The target was a MarR family DNA-binding transcriptional regulator from Rhodanobacter glycinis.

Target sequence: MNNTRLNEELIDCLFAIRIQIHTELKELARDAGLTDTQTDVLWRLSREAEMTARRLAELLQCDASTATSMIDRLEKRGLVRRIPHPSDRRAKLIQLTPAGCELRDRVIRHTSAHSPFVRLDRPRRLQLHALLRDVVDGTTTEGETSPGSNNHAKGPR

Starting binder, a 68-residue minibinder: MSPERAELIYSLHQDLLSIFAFLMLYRRRGGGRPMTEEEREQFIQLLSFMSDDLKKFIEVEDKEEAEQ

The predicted pose of the binder on its target:
Amino acid sequence: MNNTRLNEELIDCLFAIRIQIHTELKELARDAGLTDTQTDVLWRLSREAEMTARRLAELLQCDASTATSMIDRLEKRGLVRRIPHPSDRRAKLIQLTPAGCELRDRVIRHTSAHSPFVRLDRPRRLQLHALLRDVVDGTTTEGETSPGSNNHAKGPR
Amino acid sequence: MSPERAELIYSLHQDLLSIFAFLMLYRRRGGGRPMTEEEREQFIQLLSFMSDDLKKFIEVEDKEEAEQ
């Protein structure tokens, strides 16, 4: 098998895994009346104490109007609320309501229970991590030598 | 499963979905060509997020098994 065909098969495998994950997420999101992006917003709001629409747009890699529109839809459903920022009067904080917290927790419990990652045992998860590190750390193909390389830098989240 | 591990599983799913979204966009823009430098940098960053989350999951799993 040449490298081009191998790369295509790897992408197809990743796509098949994505379908499995997406099917489980879609079923739960549909039952809860949420899109996949809306469920991600609920999760991110619980992880950061001072979330603004601007910060959310940065995390979702979208423009501010898109983030604001999404927050509006969640607020109409009673899942989030806007409150004045305690130290910046020009900003609003976005917070989960109790209903938002309950729905977020339900989504997380459901998706984690049905995860293809849980099906991998520990040795295989370690193998996957090592393979990801090889790609991320950049085994150089343009340099002819790479002896004694230092630890690799990590990207920010 | 503990809440901490469940959250890391969810984060891993989001990392995967981000990678798939990137690959679908790359294919739609005429995949089969080499990635641009910007595309390659973004792809590496997405893989780094997944690698970090997987490492954290393994660490949390080990900690919780030692506590049981």
């Amino acid at each position: 098998m040449n490298n081009t065909r191998l790369n295509e098969e790897l992408i197809d495998c990743l796509f098949a895994i994505r379908i499995q994950i997406h099917t489980e997420l879609k079923e739960l999101a549909r039952d809860a009346g949420l899109t996949d992006t809306q469920t991600d917003v609920l999760w991110r709001l619980s992880r950061e104490a001072e979330m603004t629409a601007r910060r959310l747009a940065e995390l979702l890699q979208c423009d501010a109007s898109t983030a604001t529109s999404m927050i509006d839809r969640l607020e109409k459903r009673g899942l989030v609320r806007r409150i004045p920022h305690p130290s910046d009067r020009r900003a609003k904080l976005i917070q989960l309501t109790p209903a938002g917290c309950e729905l977020r927790d339900r989504v997380i419990r459901h998706t984690s229970a049905h995860s293809p990652f849980v099906r991998l045992d520990r040795p295989r998860r370690l193998q996957l991590h090592a393979l990801l590190r090889d790609v991320v750390d950049g085994t150089t193909t343009e340099g002819e030598t790479s002896p004694g390389s230092n630890n690799h830098a990590k990207g920010p989240r | 499963m503990s809440p901490e591990r469940a959250e890391l599983i969810y984060s891993l799913h989001q990392d995967l979905l981000s990678i798939f979204a990137f690959l679908m966009l790359y294919r739609r823009r005429g995949g089969g060509r080499p990635m641009t430098e910007e595309e390659r940098e973004q792809f590496i960053q997405l893989l780094s997020f997944m690698s970090d989350d997987l490492k954290k999951f393994i660490e949390v799993e080990d900690k919780e098994e030692a506590e049981q």

All structures and binding effects described here were predicted by computer, and none was measured.

## Step 1: L54I

With L54I in place, the binder was predicted to outbind the starting design. In the binder's second helix, leucine and isoleucine both lay against target R125, L128 and H129, while binder L47 gained a contact with target L132. The β-branched side chain may have fitted this patch more snugly while staying just as hydrophobic. This variant became the running best.

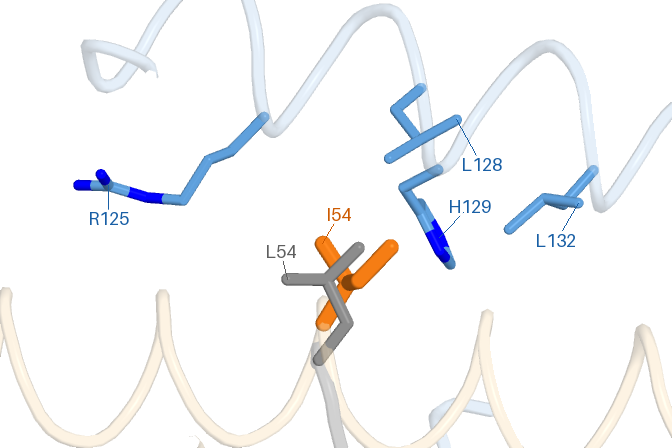
L54I, with the old side chain in gray, the new one in orange, and target R125, L128, H129 and L132 in blue. These views use one predicted model apiece and draw its polar contacts as dashes; the discussion ignores those that don't recur across predictions.

## Step 2: S51G

S51G seemed to diminish predicted affinity. The serine, in the second helix, had hydrogen-bonded to target H129 through both side chain and backbone, and had rested against target L132. Glycine only grazed these residues. The lost bonds, perhaps together with glycine's poor helix propensity, would explain the decline, and S51 was kept.

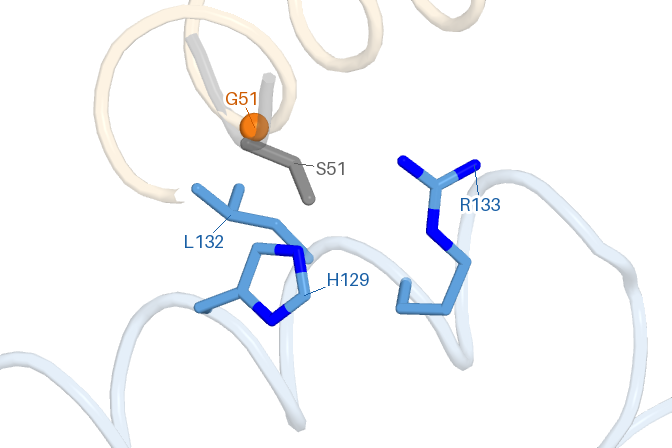
S51G beside target H129, L132 and R133.

## Step 3: M1L

The M1L substitution was classed as neutral for computed affinity. At the binder's N-terminus, methionine had leaned on target S112, whereas leucine just brushed target S112 and V118. This end of the chain probably contributed little, and the running best was unchanged.

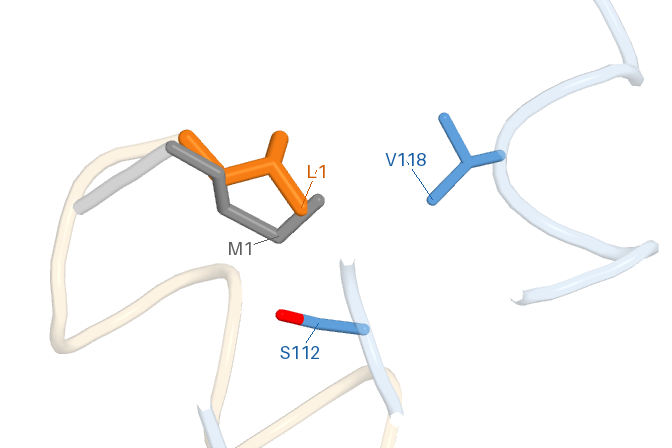
M1L near target S112 and V118.

## Step 4: G32Q

What G32Q did to modelled binding was leave it much as it was. Position 32 sat in the loop between the binder's helices, and neither glycine nor glutamine made lasting contact with the target. The substitution was not carried forward.

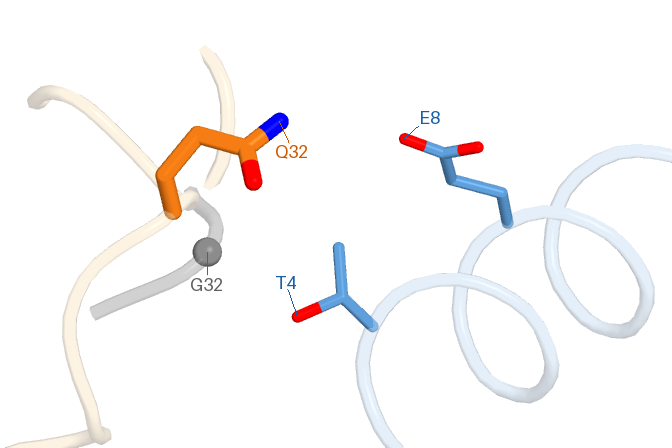
G32Q, with the old binder superimposed on the new pose and target T4 and E8 drawn.

## Step 5: H13N and F57L

Versus the running best, the H13N and F57L variant was predicted to be the stronger binder. In the first helix, histidine 13 had touched target I21, T111, S115 and F117 and hydrogen-bonded to S115. The smaller asparagine kept that bond and the I21 contact. In the second helix, leucine 57 lay against target R125, as phenylalanine had.

Binder A6 and Y10 also gained backbone hydrogen bonds to target S112, and binder L17 reached target I21. Less bulk at position 13 may have let the first helix settle closer, but neither substitution was tested alone, so the credit could not be assigned. Both were carried forward.

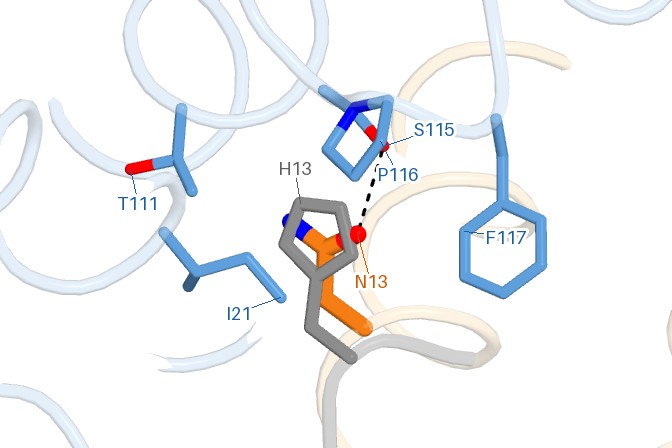
H13N among target I21, T111, S115, P116 and F117.

## Step 6: I9V and R40K

With I9V and R40K in place, the binder appeared to underperform the running best in predicted binding. Valine 9, in the first helix, kept isoleucine's contacts with target S112 and V118. In the second helix, arginine 40 had only skimmed target E144, and lysine had no stable partner. The shorter valine may have filled its site less well, though the contacts hardly changed and the two effects could not be separated. Neither substitution was kept.

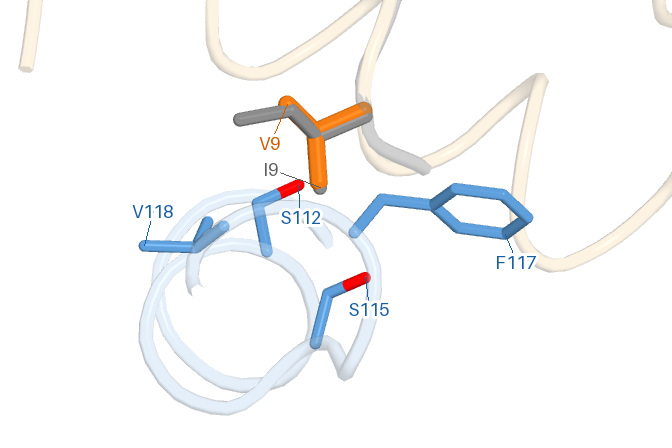
I9V beside target S112, S115, F117 and V118.

## Step 7: D52P

D52P seemed to diminish computed affinity sharply. The aspartate had made only glancing contact with target R133, and proline made no steady contact at all. Proline lacks the backbone NH that a helix needs, so it probably disturbed the second helix right next to binder S51. A new salt bridge between binder R27 and target D12 did not compensate, and D52 stayed.

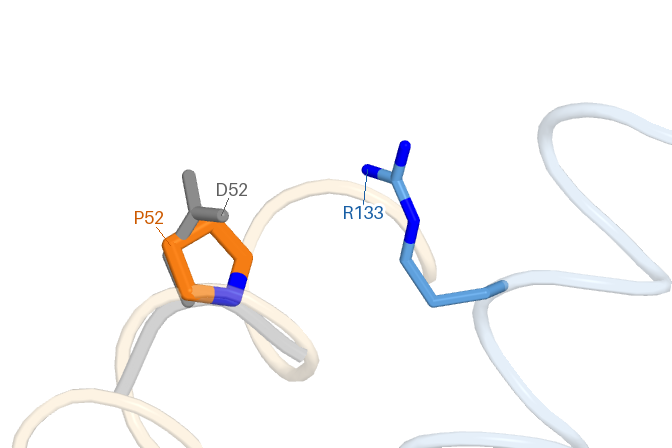
D52P near target R133.

## Step 8: F20T

The F20T substitution was classed as enhancing predicted affinity. Threonine, in the first helix, kept phenylalanine's contacts with target L14, F15 and R18 and added a hydrogen bond to R18. Binder L17 gained a backbone hydrogen bond to that same arginine, and binder M24 came to rest against target F15 and R18.

The site thus mixed hydrophobic groups with a charged one. Threonine's methyl and hydroxyl plausibly served both, while removing the ring may have made room for its neighbors. This variant became the running best.

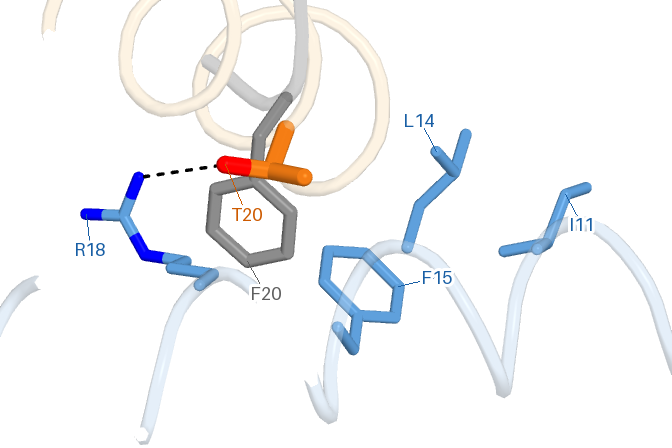
F20T facing target I11, L14, F15 and R18.

## Step 9: I44W

What I44W did to predicted binding was weaken it. Isoleucine, in the second helix, had covered target V135 and V136. Tryptophan left both for H152, near the target's C-terminus, and binder R27 lost touch with target F15. The indole was probably too large to sit on the valines, and I44 was retained.

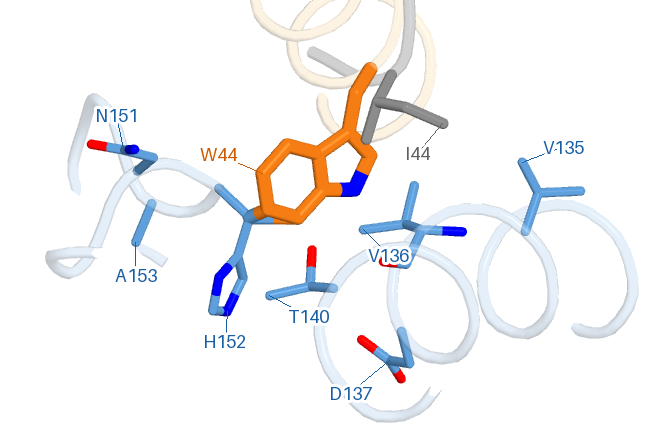
I44W with target V135, V136, H152 and nearby residues.

## Step 10: I9R

Versus the running best, the I9R variant was predicted to be a far weaker binder. Arginine still reached target S112 and V118, but it brought a positive charge near target R125. The backbone hydrogen bonds from binder A6 and Y10 to target S112 disappeared, as did the salt bridge between binder E7 and target R104, although binder N13 gained contact with target S115.

Charge repulsion and the cost of placing a charged group against V118 were plausible causes. Together with step 6, this suggested that the site suited a hydrophobic side chain of isoleucine's size. I9 was kept.

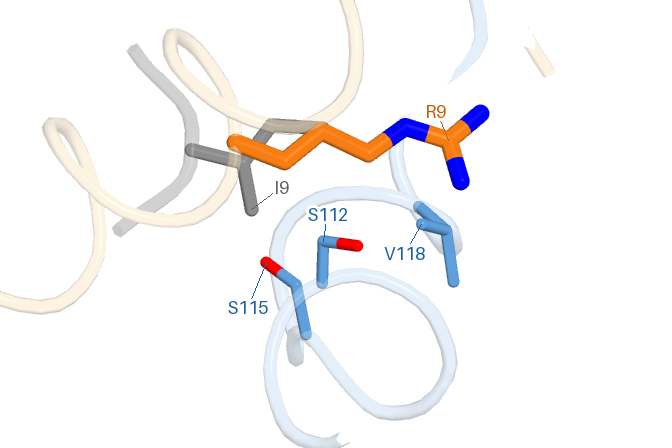
I9R beside target S112, S115 and V118.

## Step 11: E41D

With E41D in place, the binder was expected to roughly match the running best. Neither acid at this second-helix position engaged the target consistently, and the charge was conserved. A new contact between binder L17 and target H22 brought no clear benefit, and the substitution was set aside.

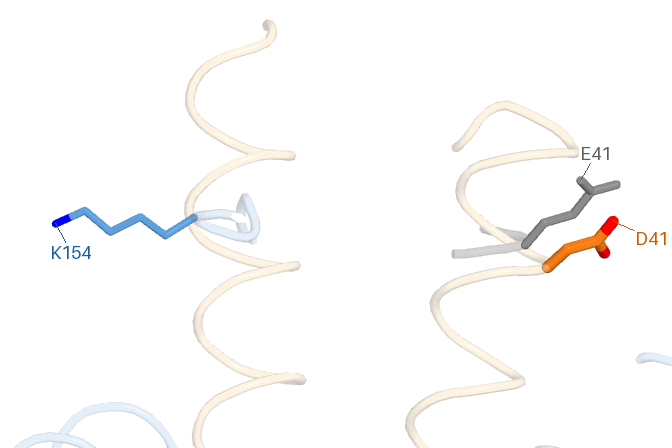
E41D with target K154.

## Step 12: L16M and I54K

Together, L16M and I54K seemed to diminish modelled affinity greatly. Leucine 16 in the first helix had nestled against target I17, I21 and F117, and isoleucine 54 in the second against target R125, L128 and H129. The binder now adopted another pose, in which neither new residue held on to the target.

A lysine beside target L128 and the positive R125 was a likely source of trouble, but the methionine could also have contributed. Both substitutions were dropped.

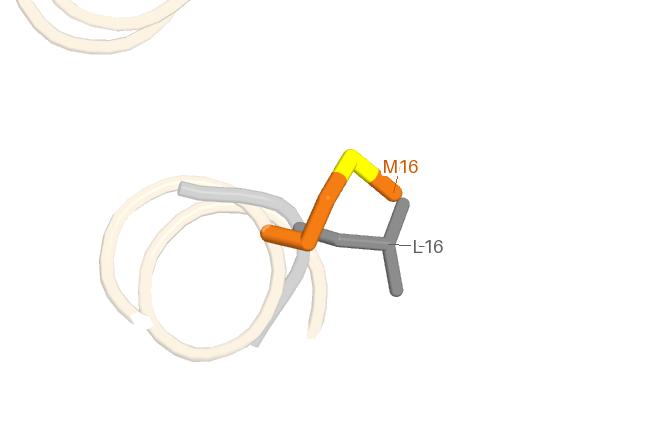
L16M, with the old binder superimposed on the new pose and no target residue near enough to draw.

## Step 13: M1L

M1L, tried on the current running best, was classed as neutral for predicted affinity. Leucine touched target S112, as methionine had, and binder I44 picked up target T139. Binder A6 and Y10 lost their backbone hydrogen bonds to target S112, and binder R27 lost target F15. That these losses cost so little suggested that those contacts were not decisive alone. M1 remained.

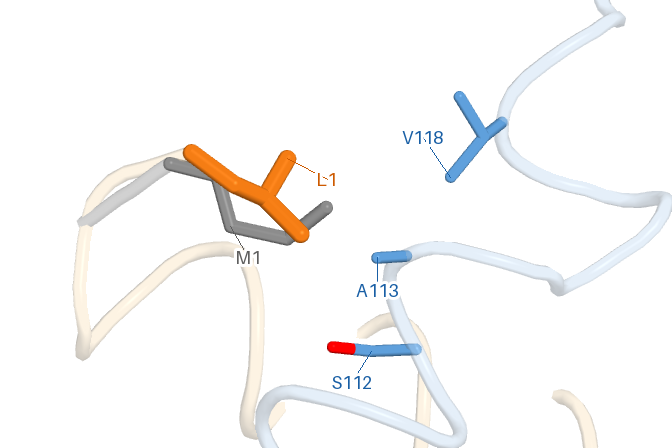
M1L near target S112, A113 and V118.

## Step 14: I54P

What I54P did to computed binding was weaken it. Proline kept target R125 and L128 but no longer reached H129. Binder I44 lost target V135, binder R27 lost target F15, and binder E7 gave up its salt bridge with target R104 and sat near the similarly charged target D105.

New contacts from binder I44 to target T139 and binder I58 to target R122 did not offset this. Proline probably both underfilled the site and strained the second helix, so I54 stayed.

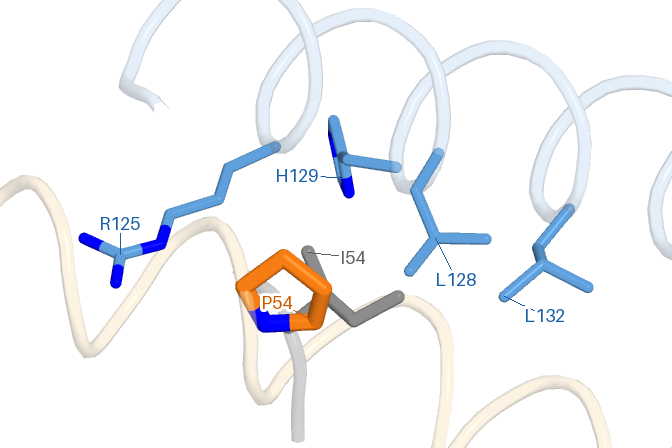
I54P facing target R125, L128, H129 and L132.

## Step 15: Q45E and I54F

Versus the running best, the Q45E and I54F variant was probably the weaker binder, according to the prediction. Position 45, in the second helix, stayed clear of the target with either residue. Phenylalanine 54 kept target R125 and L128 and extended to F117, L120 and L132, but lost H129. Binder I44 also lost target V135.

Wider contact did not mean a better fit, and the ring may have displaced the helix. An effect of the added charge at position 45 could not be excluded. Neither substitution was carried forward.

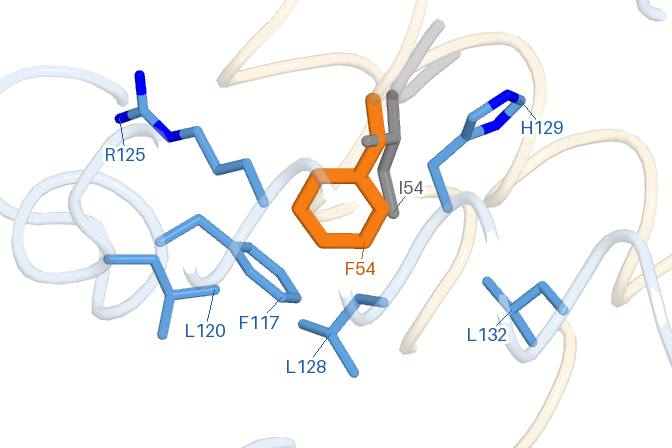
I54F among target F117, L120, R125, L128, H129 and L132.

## Step 16: Y10L

With Y10L in place, the binder was predicted to underperform the running best. Tyrosine, in the first helix, had spanned target W43, I108 and T111, and leucine reached only W43 and I108. The backbone hydrogen bonds from binder positions 6 and 10 to target S112 were lost, along with the bridge from binder E7 to target R104, while binder I9 gained target F117. The broad aromatic ring probably filled this site better, and Y10 was kept.

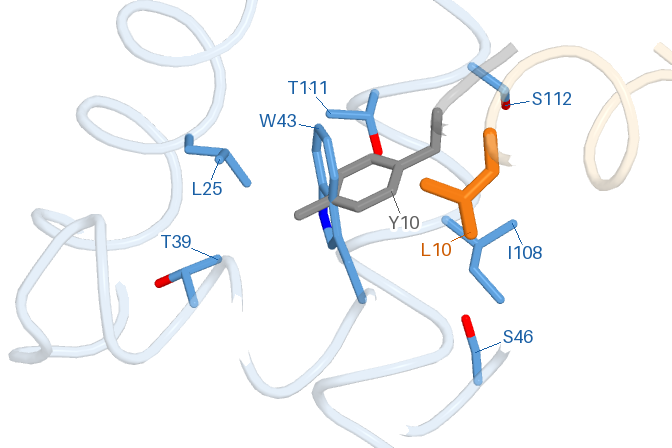
Y10L with target W43, I108, T111, S112 and surrounding residues.

## Step 17: R27M

R27M seemed to leave predicted affinity largely intact. Near the end of the first helix, arginine had lain against target I11 and F15, and methionine kept only F15. A long nonpolar stem was apparently enough here, with or without a charge. The running best was unchanged.

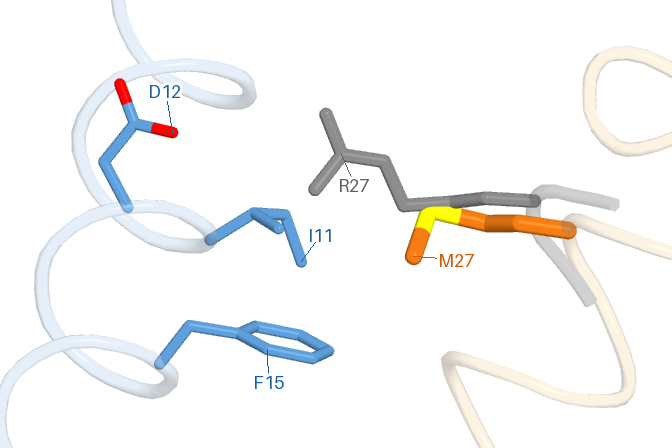
R27M beside target I11, D12 and F15.

## Step 18: E7D

The E7D substitution was classed as neutral for modelled affinity. Glutamate, early in the first helix, had formed a salt bridge with target R104, and the shorter aspartate paired with target R47 instead. Either arginine seemed an adequate partner, and E7 was retained.

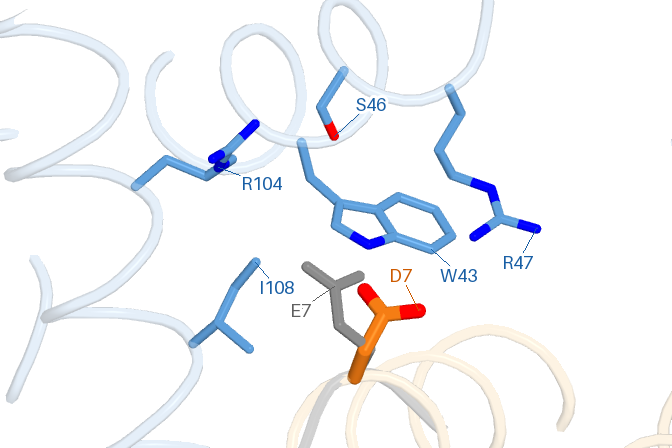
E7D with target W43, S46, R47, R104 and I108.

## The final design and what the predictions favor

The best design overall came from step 8 and carried H13N, F20T, L54I and F57L. It was predicted to bind far better than the starting design, with a confidently modelled interface.

Final sequence: MSPERAELIYSLNQDLLSITAFLMLYRRRGGGRPMTEEEREQFIQLLSFMSDDIKKLIEVEDKEEAEQ

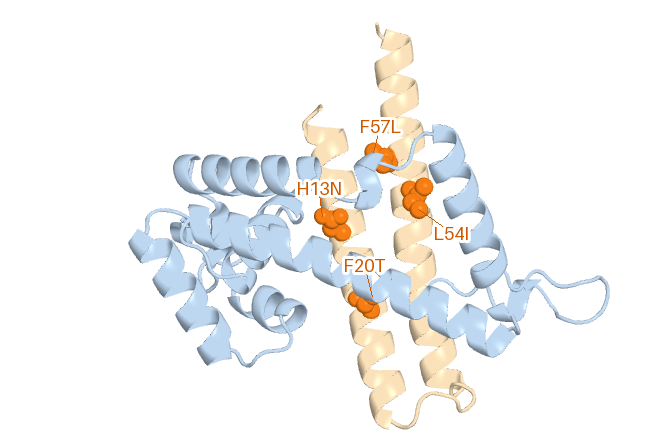
The final complex, with the target in pale blue, the binder in pale orange, and side chains that differ from the start as orange spheres.

Along the binder's first helix, the predictions favored isoleucine at 9 against target V118 and an aromatic residue at 10 against target W43, I108 and T111. L16 covered target I17, I21 and F117, though it was never changed alone. Small polar residues suited two sites: threonine at 20, bonded to target R18, and asparagine at 13, bonded to target S115, whose benefit was seen only alongside F57L. Either acid served at 7.

Along the second helix, they favored isoleucine at 44 on target V135 and V136, serine at 51 bonded to target H129, and isoleucine at 54 against target R125, L128 and H129. Binder E61 and D62 formed salt bridges with target R125 and R122, but were never varied. Binder positions 1, 27, 32 and 41 tolerated the substitutions tried.

The predictions argued against proline within the second helix, glycine at 51, tryptophan at 44, and positive charge near target R125. Lysine and phenylalanine at 54 were also disfavored, though each was tried only in a pair. Overall, they favored intact helices, hydrophobic side chains sized to their sites, and compact hydrogen-bonding residues opposite the target's polar groups.